# Editing a minibinder against a MIP18 family-like domain-containing protein

The target was a MIP18 family-like domain-containing protein.

Target sequence: MIEEEEVWEKLEKVEDPEFGTSMVEMGLIDSVKIKDETVQVRFHLTAPMCPPTFALDMGEQIKESVSDIEGVESVAVQVKNHNRAEELNQRLEEG

Starting binder sequence: HRLLRKYLRERERVRKDIWSRMFYLDDEAERLEAMIRLGIDAERARRRLAEVERMRADLVEEYRRLKREYNRKIEEVMRAIAQ

Predicted starting complex, target first:
């Protein structure tokens, strides 16, 4: 069984691209939802204009960290409030 | 707390430099991808894109290293202040 607390613990280790400590400490994780073996994570960035490659790297780090949890089969990540959010979300869904 | 402000300013200068370099690489990658799709100088564009991809990966790692370095320094100062 996937525990939401374990997801939040993994997310604490993901670094903010603006030199913040963790995304959790910075309040950048907007929601965590668990359905069966899928974890859905929505996040935003403090700088909506950050380089797309760094925004993608953040999303990939979230996927990797949460995928490491026993019982997780897929991770769906969505970025909000980025000037290229739609493009980034398409790329995050494909990877 | 002069040392804390110094490290925060240095960290911000590093962020600005790294982001500026990544913006440049992201823009170049986008232009190269367009050339490849349109068949304009596509072989040269593919070779250059591979180089840009490596440069982006290197810059991601450089940024991660610098973030750890400055965050460590700032944590040490914060602990000293808390005494």
């Amino acid at each position: 069984m996937i525990e939401e607390e374990e997801v939040w613990e993994k997310l604490e280790k993901v670094e903010d691209p603006e030199f913040g400590t963790s995304m959790v400490e910075m309040g950048l994780i907007d929601s965590v939802k668990i359905k069966d073996e899928t974890v859905q994570v929505r996040f935003h960035l403090t700088a909506p204009m950050c380089p797309p490659t760094f925004a993608l790297d953040m999303g990939e780090q979230i996927k990797e960290s949460v995928s490491d949890i026993e019982g997780v089969e897929s991770v769906a990540v969505q970025v909000k409030n980025h000037n290229r959010a739609e493009e980034l979300n398409q790329r995050l869904e494909e990877g | 707390h002069r040392l804390l402000r110094k490290y925060l300013r240095e960290r911000e200068r590093v962020r600005k430099d790294i982001w500026s370099r990544m913006f440049y690489l992201d823009d170049e990658a986008e232009r190269l991808e367009a050339m490849i799709r349109l068949g304009i100088d596509a072989e040269r564009a593919r070779r250059r894109l591979a180089e840009v991809e490596r440069m982006r990966a290197d810059l991601v790692e450089e940024y991660r290293r610098l973030k750890r370095e400055y965050n460590r320094k700032i944590e040490e100062v914060m602990r000293a202040i808390a005494q």

All structures and outcomes here were computed, and none was tested by experiment.

## Step 1. D to V at position 26

The starting design served as the template, the running best on which each edit was made. D26, in its first helix, lay against target P52 and hydrogen-bonded to the backbone and side chain of T53. With valine introduced, the predicted verdict for binding was severe impairment, and the edit was dropped.

The variant had no reliable placement on the target. Valine's side chain cannot hydrogen-bond, so losing the grip on T53 was a likely cause.

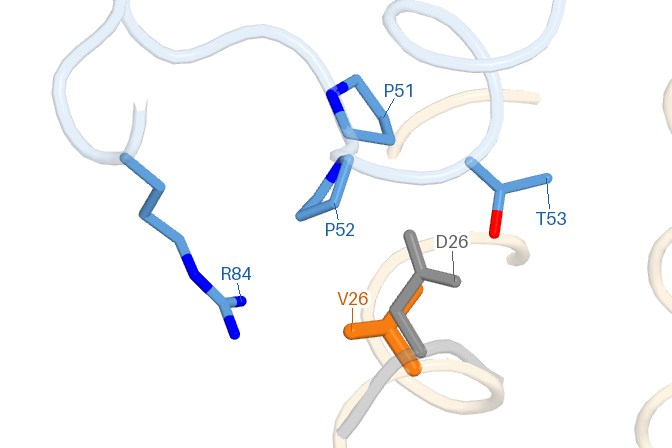
D to V at position 26 near target P51, P52, T53 and R84, with the variant laid onto the template's pose (old side chain gray, new orange, target residues blue). Only one of the repeated predictions is pictured each time, with dashes for its possible hydrogen bonds; only those that persist from model to model count as bonds in the text.

## Step 2. R to P at position 64

R64, in the binder's second helix, formed a salt bridge with target D57. With proline there, modelled binding was far poorer, and the template stood.

No trustworthy pose emerged. Proline removes the charge and also lacks the backbone NH that a helix needs, so either change could have been responsible.

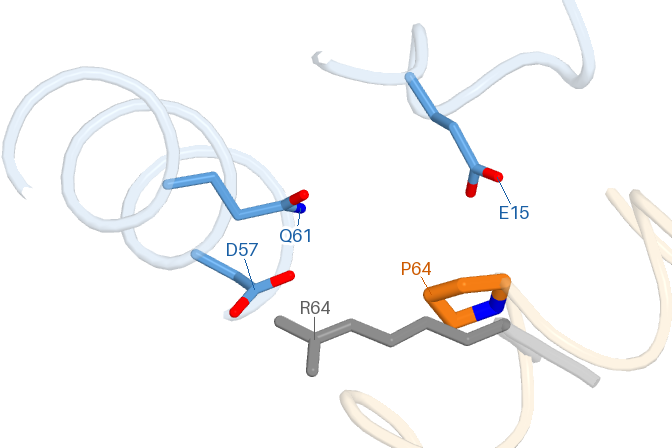
R to P at position 64 near target E15, D57 and Q61, with the variant laid onto the template's pose.

## Step 3. F to R at position 23

Binder F23, in the first helix, rested on the target loop formed by M49, C50 and P51. The predicted call on arginine was that it did little to binding, and it was not kept.

R23 hydrogen-bonded to the backbone of target M49. Around target F19, binder N71 gained a backbone hydrogen bond, R11 lost one, and Y63 lost its packing. The new polar contacts may have offset the losses.

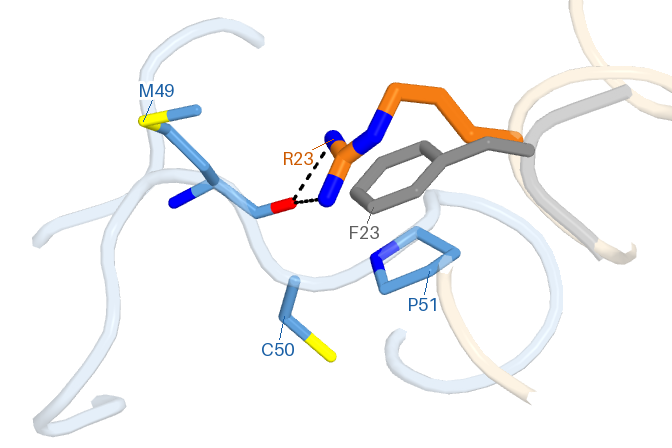
F to R at position 23, with target M49, C50 and P51.

## Step 4. W to D at position 19

The ring of binder W19, also in the first helix, touched target E18, A47, C50, P51 and F54. On this prediction, aspartate made binding much weaker, so tryptophan stayed.

The complex could not be modelled with confidence. A small, charged side chain probably left this mostly nonpolar patch uncovered, and its charge may have repelled target E18.

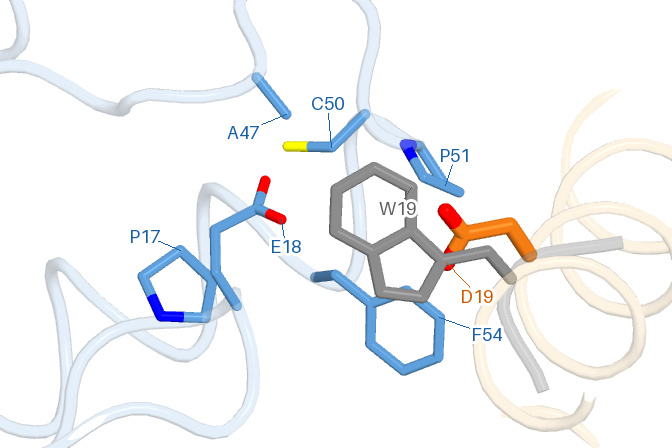
W to D at position 19, with target P17, E18, A47, C50, P51 and F54.

## Step 5. R to L at position 56

From the second helix, binder R56 leaned on target T53 and hydrogen-bonded to it. With leucine introduced, the computed verdict was impaired binding, and the edit was set aside.

L56 still touched T53 but could not supply the hydrogen bond, a plausible reason for the decline. Binder R11 and R15 also lost hold of target F19, and binder E30 came near the like-charged target E87. New packing by binder F23 and Y63 evidently did not compensate.

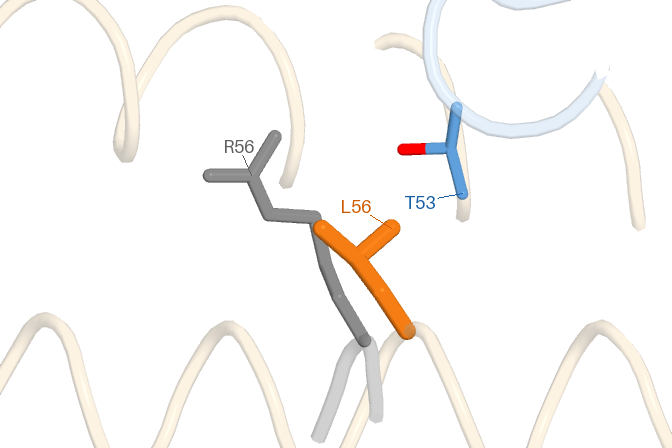
R to L at position 56, with target T53.

## Step 6. I to W at position 18

Binder I18, in the first helix, made a hydrophobic contact with target F54. With tryptophan in its place, binding was expected to be far poorer, and the template was unchanged.

The variant found no dependable pose. Binder W19, M22, V60 and Y63 already surrounded F54, so there may have been no room for another large ring.

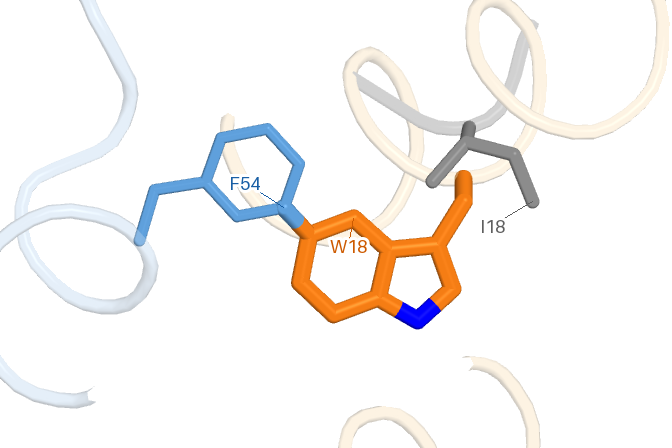
I to W at position 18, with target F54.

## Step 7. R to W at position 15

Binder R15, in the first helix, lay against target F19. The predicted call was that tryptophan reduced binding, and it was not adopted.

W15 instead met target E18 and hydrogen-bonded to its backbone. Binder Y63 and K67 lost their packing with target F19, while binder E33 approached the like-charged target E87. The rigid ring may have disturbed how this loop sat between the binder's helices.

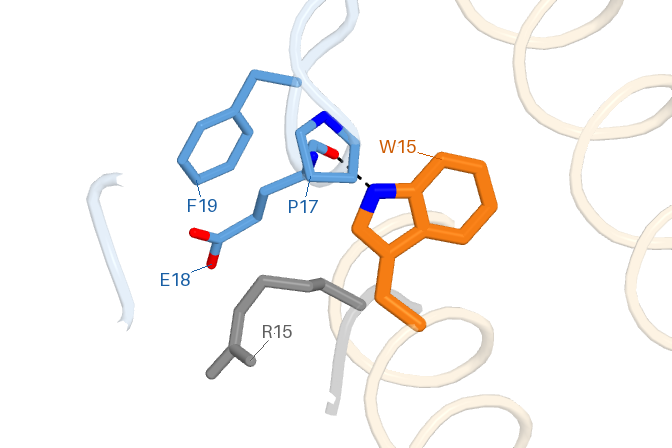
R to W at position 15, with target P17, E18 and F19.

## Step 8. W to R at position 19

This edit replaced the binder ring that reached from target E18 across A47, C50 and P51 to F54. On this prediction, arginine weakened binding greatly, and W19 remained.

As with aspartate, no credible pose was found. Since both charges fared badly, the patch seemed to need a broad nonpolar surface, which even a long charged side chain could not supply.

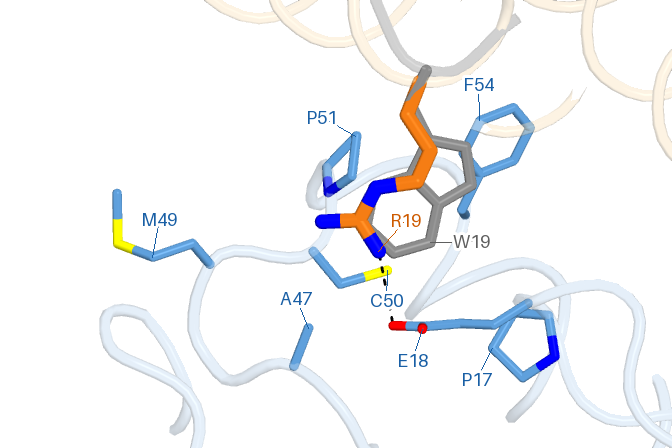
W to R at position 19, with target P17, E18, A47, M49, C50, P51 and F54.

## Step 9. R to Q at position 56

Binder R56 provided both packing and a hydrogen bond at target T53. With glutamine introduced, the predicted verdict for binding was improvement, and this variant became the template.

Q56 kept the hydrogen bond and gave up the packing, the reverse of leucine. This suggested that the polar contact mattered more. The contacts did not explain why glutamine beat arginine, though a shorter, neutral side chain may have been easier to accommodate.

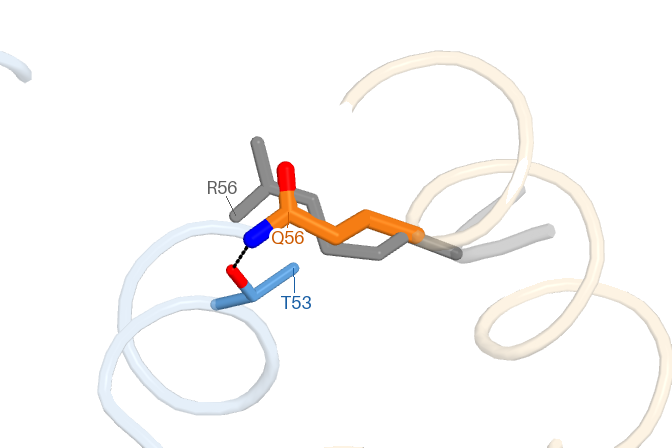
R to Q at position 56, with target T53.

## Step 10. W to L at position 19

In the template, now carrying Q56, W19 still covered target E18, A47, C50, P51 and F54. With leucine, modelled binding was poorer, and the edit was discarded.

L19 held on to P51 and F54 but did not reach the rest. Unlike the charged replacements, it retained a defined pose. Nonpolar character therefore appeared to preserve part of the contact, while full coverage took tryptophan's size.

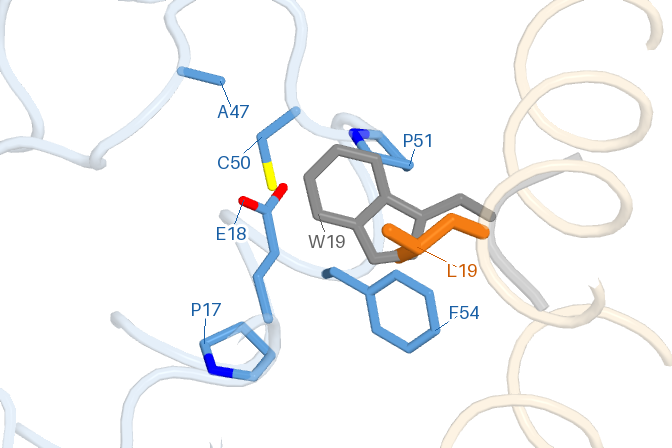
W to L at position 19, with target P17, E18, A47, C50, P51 and F54.

## Step 11. F to L at position 23

The ring of binder F23 lay along target M49, C50 and P51. The predicted call was that leucine left binding about the same, so the template kept phenylalanine.

L23 touched only P51. Together with the arginine result, this suggested that an aromatic ring was not essential here.

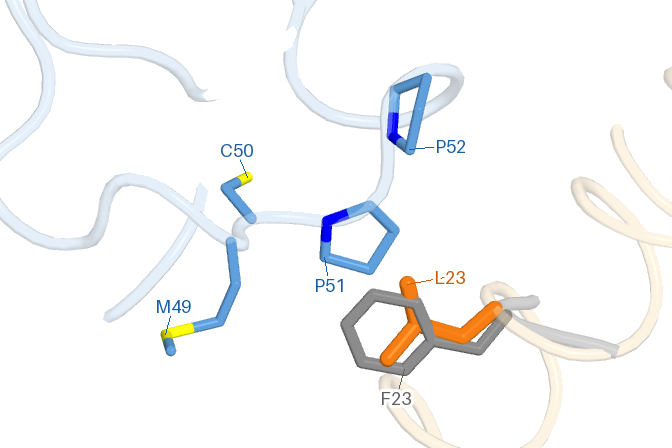
F to L at position 23, with target M49, C50, P51 and P52.

## Step 12. R to W at position 15

The edit from step 7 was now made on the Q56 template, where binder R15 rested against target E18. On this prediction, tryptophan made binding much weaker, and arginine was retained.

W15 only grazed target P17, E18, F19 and G20. Binder Y63 and K67 lost their hydrogen bonds to the backbone of target P17 and D16, respectively. In both templates, then, the ring appeared to unsettle the second helix's contacts with this loop.

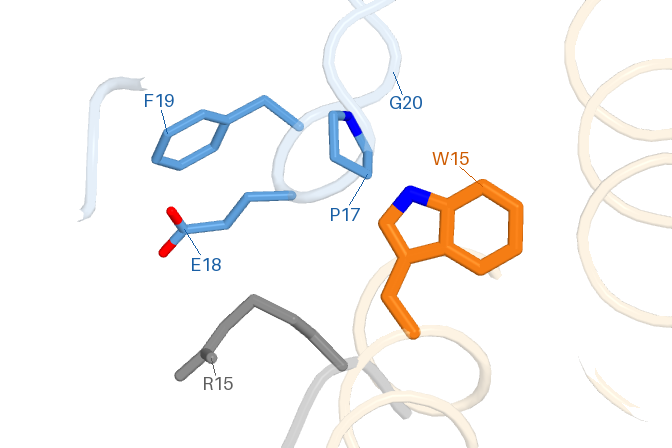
R to W at position 15, with target P17, E18, F19 and G20.

## Step 13. F to D at position 23

Binder F23 covered the target stretch from M49 to P51. With aspartate introduced, the computed verdict was a large impairment of binding, and the template stood.

D23 scarcely reached P51, and the binder shifted. Despite some new packing, binder W19 left target A47 and binder D26 lost its hydrogen bonds to target T53. Aspartate was perhaps too short and polar to support this edge, whereas leucine offered a nonpolar surface and arginine could reach the loop's backbone.

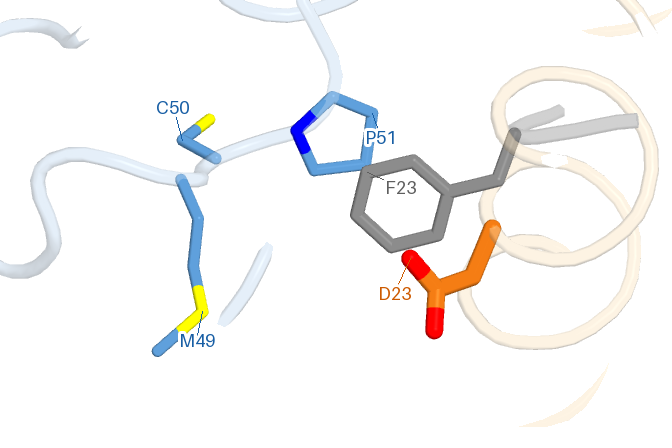
F to D at position 23, with target M49, C50 and P51.

## Step 14. I to L at position 81

Binder I81, near the end of the second helix, had no persistent contact with the target. With leucine, binding was expected to be comparable, and the edit was not carried forward.

L81 likewise stayed clear of the target. A conservative swap away from the interface presumably had little to alter.

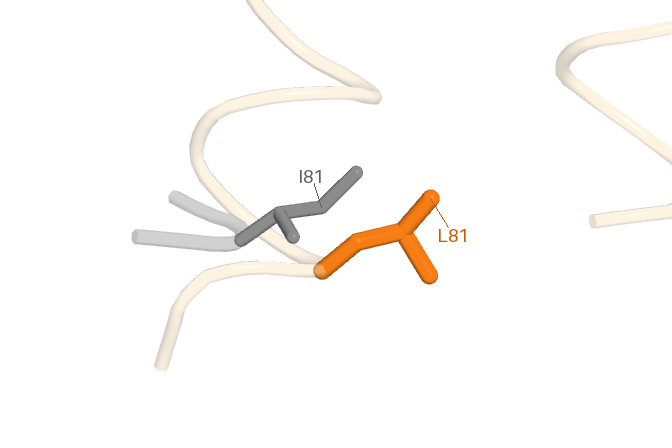
I to L at position 81, with no target residue close enough to be drawn.

## Step 15. F to Y at position 23

This edit added a hydroxyl to the binder ring that touched target M49, C50 and P51. The predicted call was that it sharply reduced binding, and F23 stayed.

Y23 retained only P51. Binder R15 and W19 gained contacts around target P17, E18 and G20, but W19 lost target A47, binder E30 lost its salt bridge to target R84, and binder Y63 lost its hydrogen bond to target P17. Perhaps the rigid ring could not place its hydroxyl without displacing the binder, whereas flexible arginine could adapt.

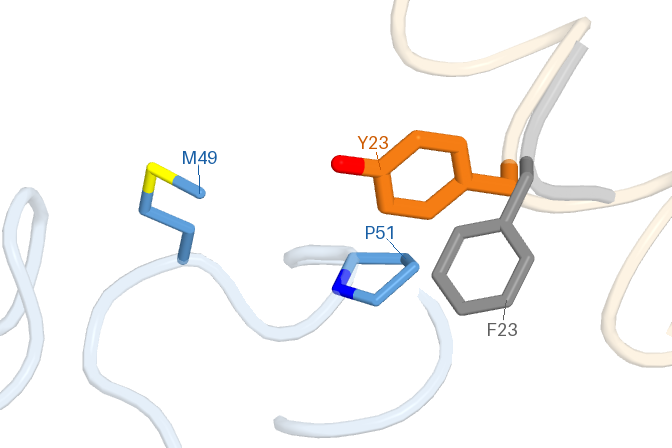
F to Y at position 23, with target M49 and P51 and the old binder laid onto the new pose.

## Step 16. K to M at position 67

Binder K67, in the second helix, hydrogen-bonded to the backbone of target D16. On this prediction, methionine made binding much stronger, and the variant became the template.

M67 settled against target E18. Binder Y63 also met E18, binder R64 reached target P17, and binder N71 hydrogen-bonded to the E18 backbone. In exchange, binder W19 left E18, binder F23 left target M49, and Y63 lost its hydrogen bond to P17. Although lysine might seem the natural partner for an acidic loop, it had formed no salt bridge there. Methionine probably let the helix fit more snugly against the loop's nonpolar atoms.

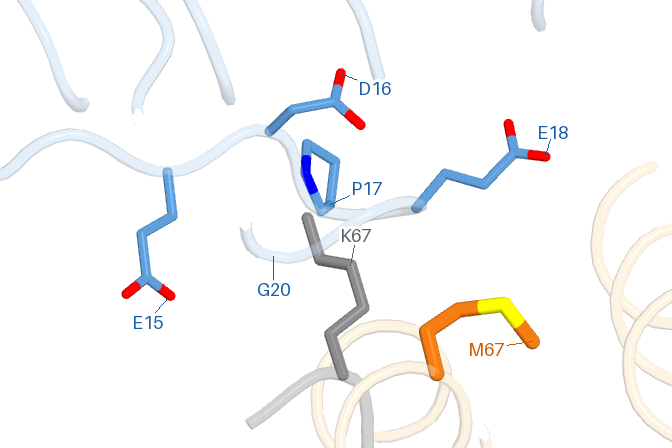
K to M at position 67, with target E15, D16, P17, E18 and G20.

## The resulting design

The best design carried two edits, R to Q at position 56 and K to M at position 67. It was predicted to bind far better than the starting design, with a confidently modelled interface.

Final binder sequence: HRLLRKYLRERERVRKDIWSRMFYLDDEAERLEAMIRLGIDAERARRRLAEVERMQADLVEEYRRLMREYNRKIEEVMRAIAQ

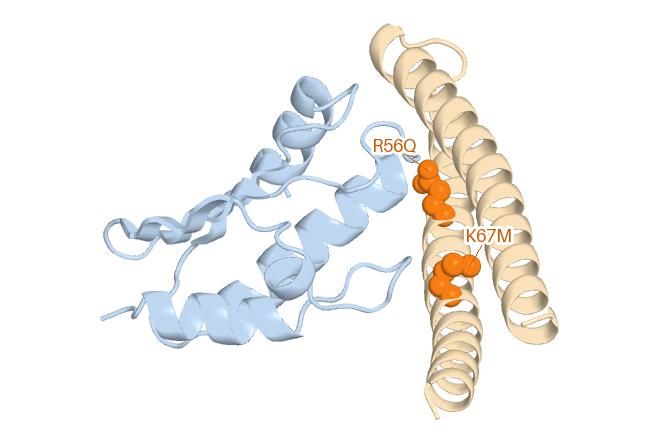
The whole final complex, with the target pale blue, the binder pale orange and the side chains that differ from the start as orange spheres.

## What this target wants from a binder

The predictions favored a nonpolar core over target A47, C50, P51 and F54, centred on binder W19 and supported by I18, M22, F23, V60 and Y63. Position 19 did best with tryptophan, and position 18 preferred isoleucine to a bulky ring. Position 23 accepted phenylalanine, leucine or arginine.

At target T53, they favored hydrogen-bonding partners, namely binder D26 and Q56. Along the target loop from P17 to F19, they favored flexible, uncharged M67, accompanied by Y63 and N71. Salt bridges joined binder E30, E33 and R64 to target R84, R91 and D57, respectively, though their individual worth was not isolated.

The modelled results argued against charge or a smaller side chain at binder position 19, tryptophan at 15 or 18, aspartate or tyrosine at 23, nonpolar replacements at 26 or 56, and proline within the helix at 64.